The starting design is a nanobody that rests its three CDR loops against a mostly helical patch of the target, a DUF721 domain-containing protein from a Desulfobacteraceae bacterium.

Target: MQDKRSKNSESVHIGEVLHTLILSCRKETHTELDIIRRIWNSALNATVTANAQPAALKESILLVTVKSSTVTHQLRFQLFDIMKKINTEMGHDRISEIKLKTGTF

Starting design: QVQLVESGGGLVQAGDSLRLSCAASGRTDDIFWAGWFRQAPGKERERVASILVPISSTDYADSVKGRFTISRDNAKRTLYLQMNTLKPEDTAVYYCAAKRLFGPWYWGQGTQVTVSS

Numbering is sequential along each chain, with no antibody scheme. None of these binders was made or assayed; structures and outcomes alike are computed.

Binder K99 forms a salt bridge with target E89, and binder F32, L101 and F102 gather around that glutamate. In CDR2, P54 and I55 meet target I35, while binder W33, L52, R47 and D59 cover the target's M90, G91 and H92. Each design modifies the template, the best design so far. Substituted residues are always the binder's, and the residues they touch are the target's.

What happens with F32P, S57V and K99Y together? F32 lies against I35 and E89, S57 grazes E32, and K99 pairs with E89.

Result: Predicted binding is greatly reduced, and no reliable pose emerges. Losing either the salt bridge or the phenyl ring could be responsible.

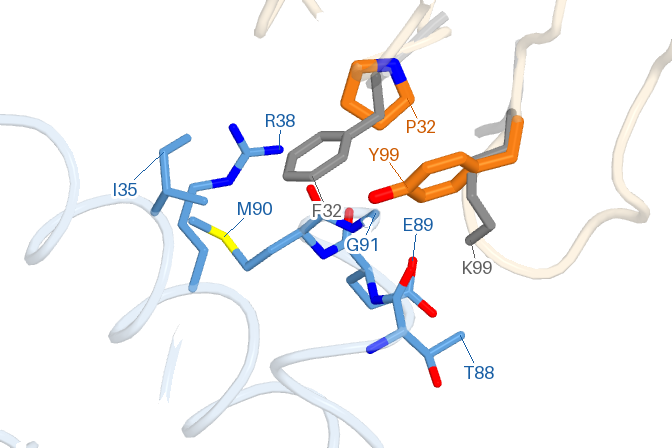
K99Y and F32P overlaid on the template's pose near target I35 and E89, with old side chains gray, new ones orange and target residues blue. In every panel, a dashed line is a polar contact in that particular model; the description keeps to bonds found in a majority of the models.

How about S57E, L101I and F102V? S57 brushes E32, L101 touches E89, and F102 contacts I39, S42 and E89, with a backbone hydrogen bond to E89.

Result: This design is predicted to bind far worse and cannot be placed with confidence. Adjacent beta-branched residues may distort CDR3, or the new glutamate may repel target E32.

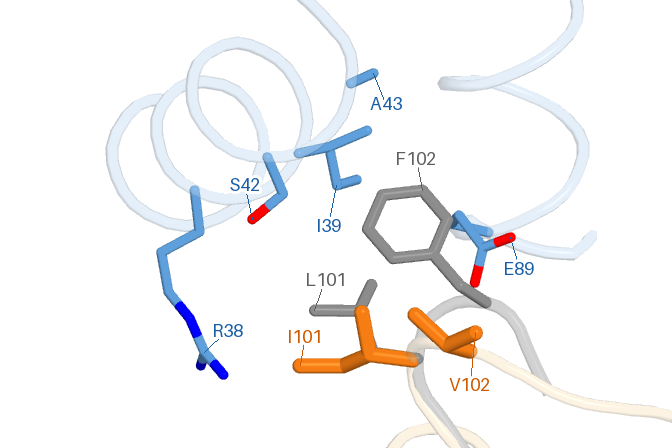
F102V and L101I on the template's pose, near target I39, S42 and E89.

S57 is just within reach of E32, D59 rests on H92, and W105 skims T88 and G91. What do S57Y, D59S and W105A do?

Result: They are predicted to weaken binding. Y57 settles against target E32, but S59 hardly reaches H92, A105 holds no contact, and binder F32 leaves E89. The losses probably outweigh the gain.

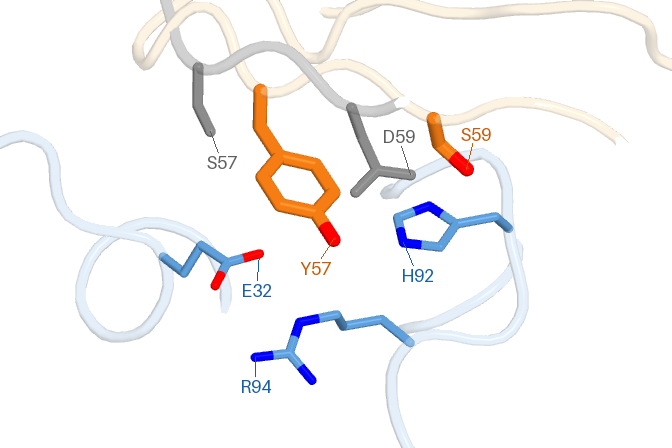
S57Y and D59S with target E32, H92 and R94.

L101 leans on E89. What does L101M do alone?

Result: Predicted binding is essentially unchanged. M101 lies against target R38 instead, apparently an even trade.

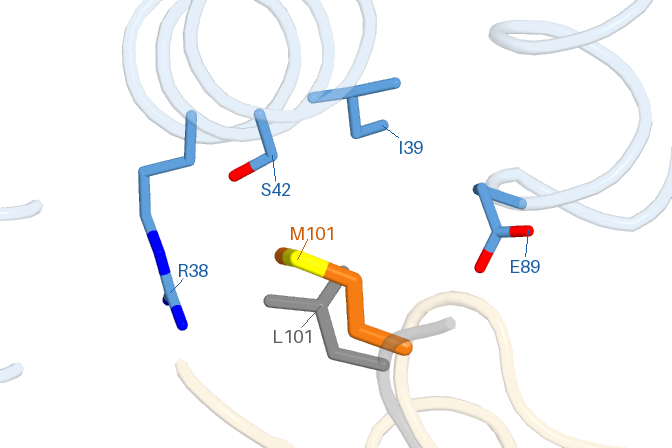
L101M near target R38 and E89, with the template overlaid on the new pose.

What follows if L52F puts a ring where leucine touches M90?

Result: The design comes out behind in the prediction. F52 reaches both I35 and M90, and binder F32 and W33 gain contacts. However, the pose shifts, binder I55 loses E32 and I35, and F32 loses E89. The ring may be too bulky for the original fit.

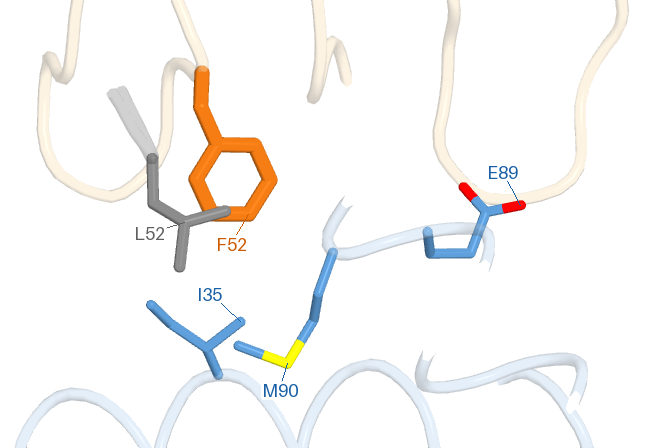
L52F with target I35, E89 and M90.

Suppose we combine F32Y, L52R and L101Y? F32 meets I35 and E89, L52 meets M90, and L101 meets E89.

Result: This is a much poorer predicted binder, with no dependable pose. A charge beside hydrophobic M90 is one plausible cause, though the substitutions cannot be separated.

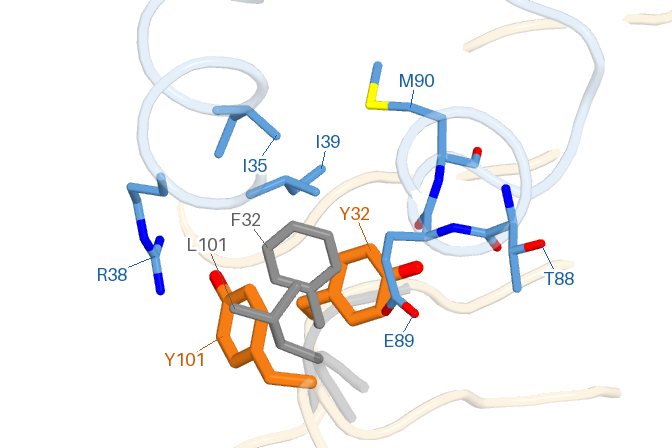
L101Y and F32Y on the template's pose, near target I35, R38 and E89.

S56 has no lasting contact, K99 forms the E89 salt bridge, and L101 also touches E89. How do S56D, K99R and L101M fare?

Result: The design comes out about level in the prediction. R99 keeps the salt bridge and hydrogen-bonds to the backbone of target T88, M101 touches I39 and E89, and D56 stays free. Arginine seems an adequate stand-in for lysine.

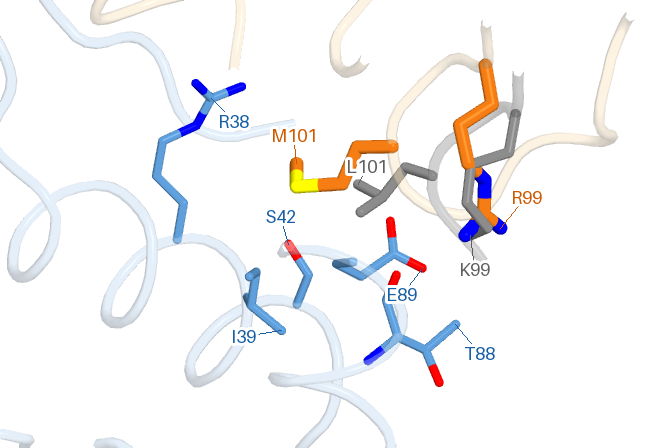
L101M and K99R with target I39, T88 and E89.

What about S57R, K99L and R100L? S57 and R100 lightly touch E32 and E89 respectively, while K99 pairs with E89.

Result: Predicted binding is sharply reduced, leaving the pose uncertain. Both designs that remove the positive charge at position 99 fare this way, suggesting that the salt bridge matters, although each carries other substitutions.

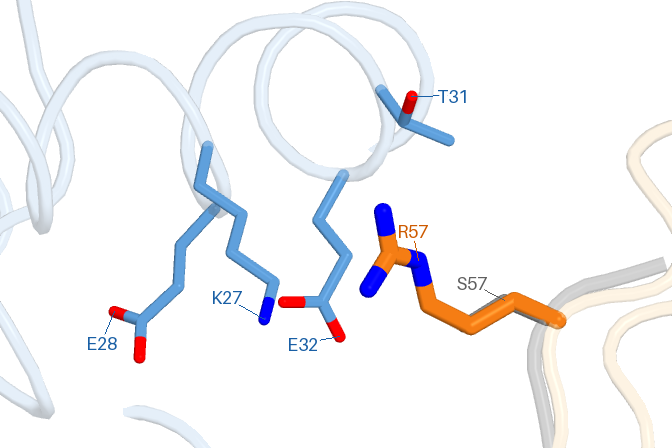
S57R on the template's pose, near target K27, E28, T31 and E32.

What if L101S alone places a small polar group where leucine contacts E89?

Result: It is predicted to weaken binding greatly, and no convincing pose is found. Since methionine is tolerated, this position probably needs a sizeable nonpolar side chain.

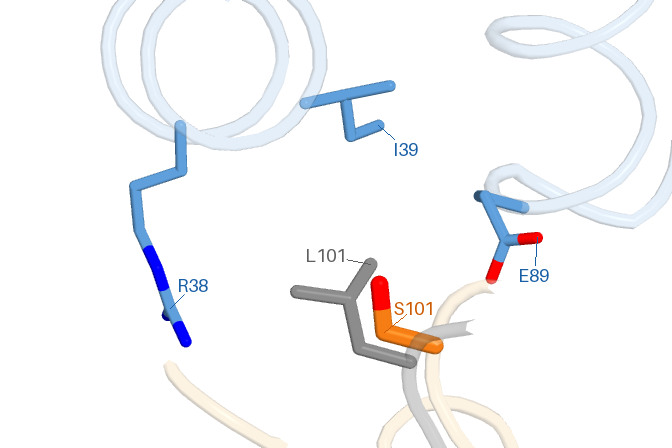
L101S on the template's pose, near target R38, I39 and E89.

F32 sits against I35 and E89. What does the larger ring of F32W bring?

Result: Predicted binding stays about the same. W32 contacts I35, R38 and I39 and hydrogen-bonds to the E89 backbone, while binder L52 picks up I35. Added contacts need not make a better design.

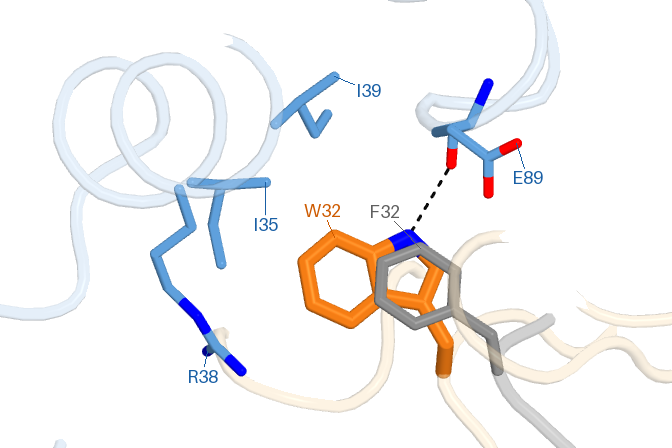
F32W with target I35, R38, I39 and E89.

And F32Y, which adds a hydroxyl to that same ring beside I35 and E89?

Result: The design is predicted to bind worse. Y32 retains only I35. Because tryptophan fits, the hydroxyl is a likelier problem than size.

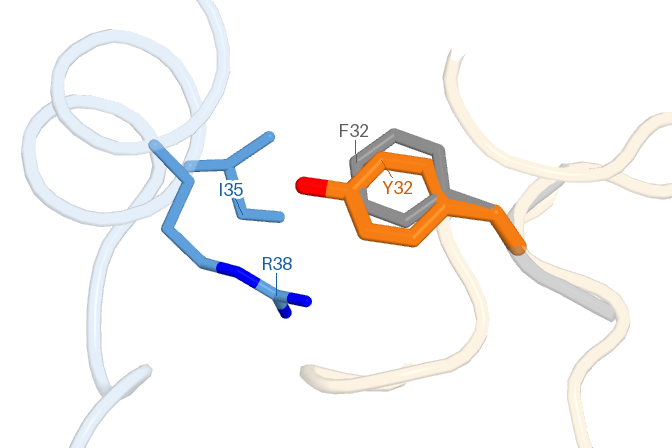
F32Y near target I35 and R38, with the template overlaid on the new pose.

How do L52A, L101Y and F102W act together? L52 touches M90, L101 touches E89, and F102 spans I39, S42 and E89.

Result: The design comes out far behind in the prediction, without a trustworthy pose. Two enlarged side chains may crowd CDR3, while alanine may leave target M90 uncovered.

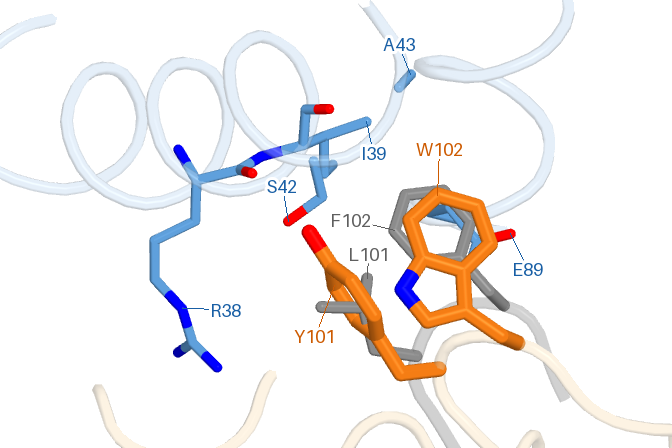
L101Y and F102W on the template's pose, near target I39, S42 and E89.

D59 lies against H92. What happens when D59F exchanges its acid for a phenyl ring?

Result: Predicted binding is improved, and this design becomes the template. F59 itself makes no stable contact, but binder F32 gains R38 and I39, and binder W33 hydrogen-bonds to the E89 backbone. The benefit seems indirect, and the contacts do not show how it arises.

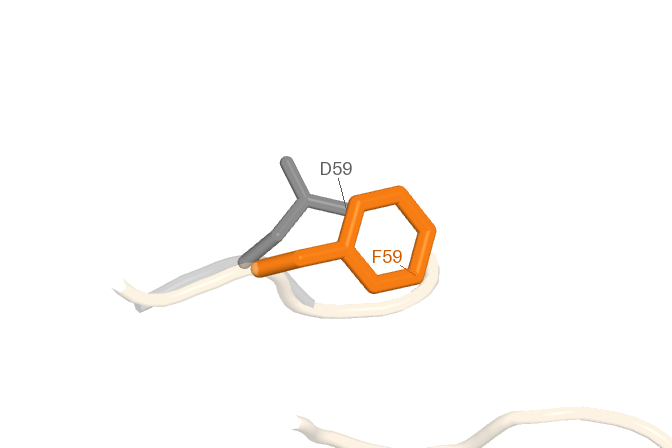
D59F, with the earlier binder overlaid on the new pose and no target residue close enough to draw.

R100 only grazes E89. Does R100Y make a difference?

Result: Predicted binding is roughly unchanged, so R100 stays. Y100 has no persistent contact, and binder F102 loses a contact it has with target K85 in this template. The charge at position 100 appears dispensable.

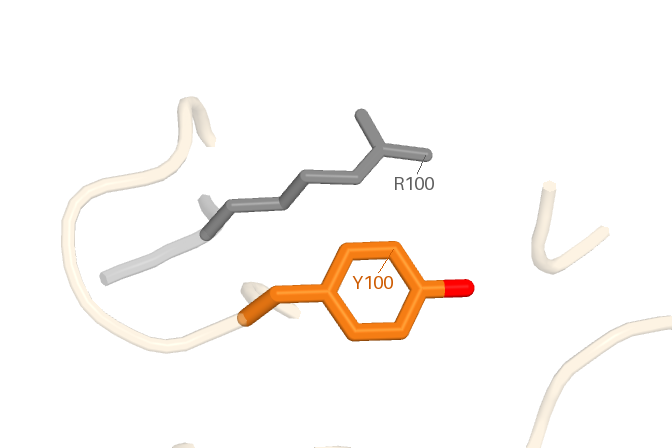
R100Y, with no target residue near enough to show.

What comes of S50N, F59D and F102L? Neither S50 nor F59 holds a contact, while F102 touches I39, S42, A43, K85 and E89.

Result: This is a better predicted binder and becomes the template, with aspartate restored at position 59. L102 keeps S42, A43 and E89, including the backbone hydrogen bond. N50 brushes M90 and H92, and D59 brushes H92. Binder W33 trades its hydrogen bond from the E89 backbone to that of M90 and touches G91, and binder R47 meets H92. A closer fit around the target loop may help, but no single substitution can take the credit.

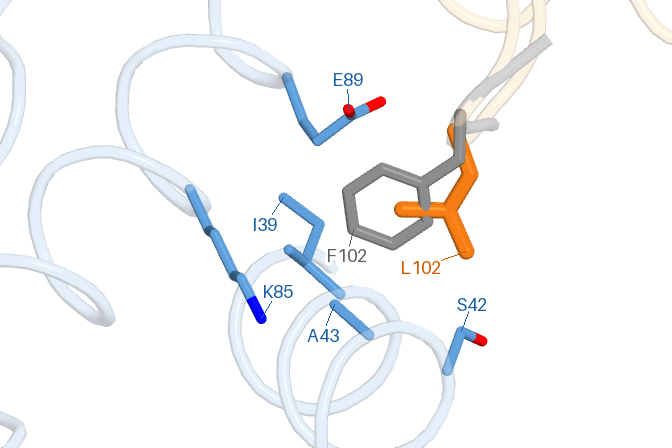
F102L with target I39, S42, A43, K85 and E89.

I55 now rests on H30, T31 and I35. How does I55D affect the design?

Result: Predicted binding is reduced. D55 keeps T31 and I35 but loses H30, while binder L52 gains I35. A carboxylate probably suits nonpolar I35 less well and may be repelled by nearby target E32.

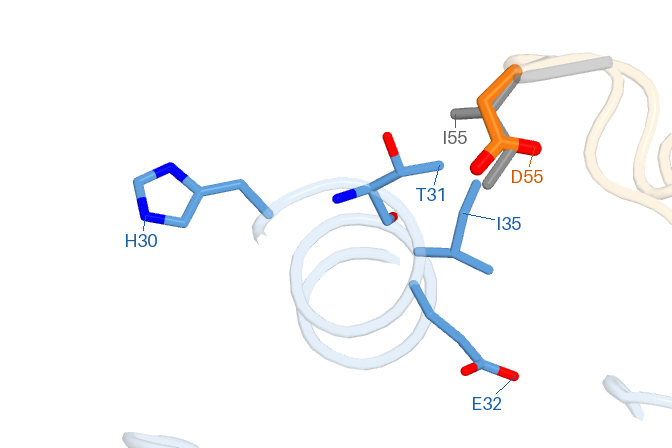
I55D with target H30, T31, E32 and I35.

What should we expect from P54F, L101K and W105F? P54 touches I35, L101 now covers R38, I39 and E89, and W105 lies on G91.

Result: The design is predicted to bind much worse, and its placement is unresolved. Lysine may be repelled by target R38, or replacing proline may reshape CDR2.

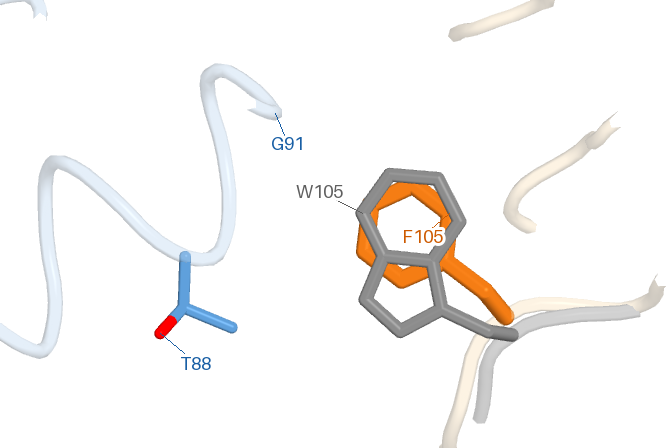
W105F on the template's pose, near target T88 and G91.

W33 covers M90 and G91 and hydrogen-bonds to the M90 backbone, S56 is free, and L101 contacts R38, I39 and E89. Where do W33L, S56G and L101M lead?

Result: The design comes out ahead in the prediction, and all three substitutions enter the template. L33 keeps G91 without the hydrogen bond, and M101 keeps R38 and I39. Binder N50, I55 and D59 gain G91, E32 and H92 respectively, while binder R47 loses H92 and W105 loses G91. L101M alone is neutral in the starting design, so the gain may come from the smaller residue at 33, a more flexible CDR2, or the combination.

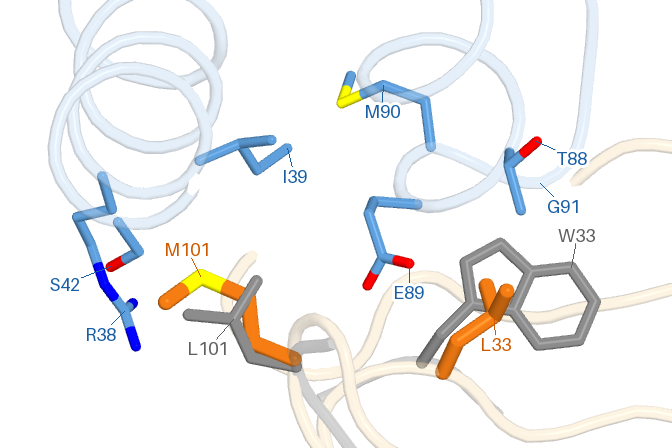
L101M and W33L with target R38, I39, M90 and G91.

L33 sits on G91. What happens when L33V shortens it?

Result: This is a poorer predicted binder. V33 only skims E89, M90 and G91, and binder N50 exchanges its G91 contact for a hydrogen bond to the M90 backbone. Valine probably lacks the reach of leucine or tryptophan.

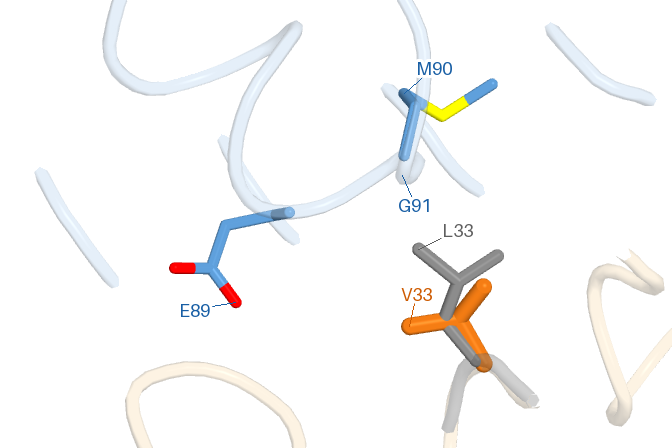
L33V near target E89, M90 and G91, with the template overlaid on the new pose.

The best design overall carries W33L, S50N, S56G, L101M and F102L. It is predicted to bind far better than the starting design, with a confidently modelled interface.

Final design: QVQLVESGGGLVQAGDSLRLSCAASGRTDDIFLAGWFRQAPGKERERVANILVPIGSTDYADSVKGRFTISRDNAKRTLYLQMNTLKPEDTAVYYCAAKRMLGPWYWGQGTQVTVSS

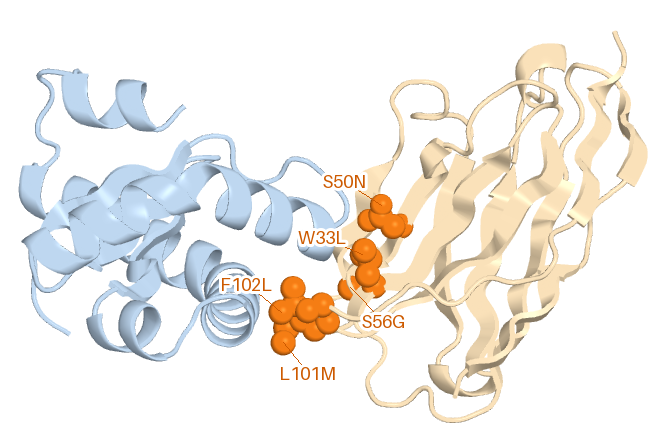
The whole final complex, with the target pale blue, the binder pale orange and side chains that differ from the start as orange spheres.

So what does this target want? The predictions favor surrounding target E89 with a positive side chain at binder position 99, phenylalanine or tryptophan at 32, and a backbone hydrogen bond from 102, where leucine suffices to cover target S42 and A43. They favor leucine or methionine at 101 against target R38 and I39. Nonpolar binder P54 and I55 suit target I35, and leucines at 52 and 33 suit target M90 and G91, with binder N50 and D59 lining the target loop.

The predictions disfavor serine at 101 strongly, and also tyrosine at 32, valine at 33, phenylalanine at 52 and aspartate at 55. Removing the charge at 99 or placing tyrosine or lysine at 101 looks risky too, though that evidence comes only from combined substitutions.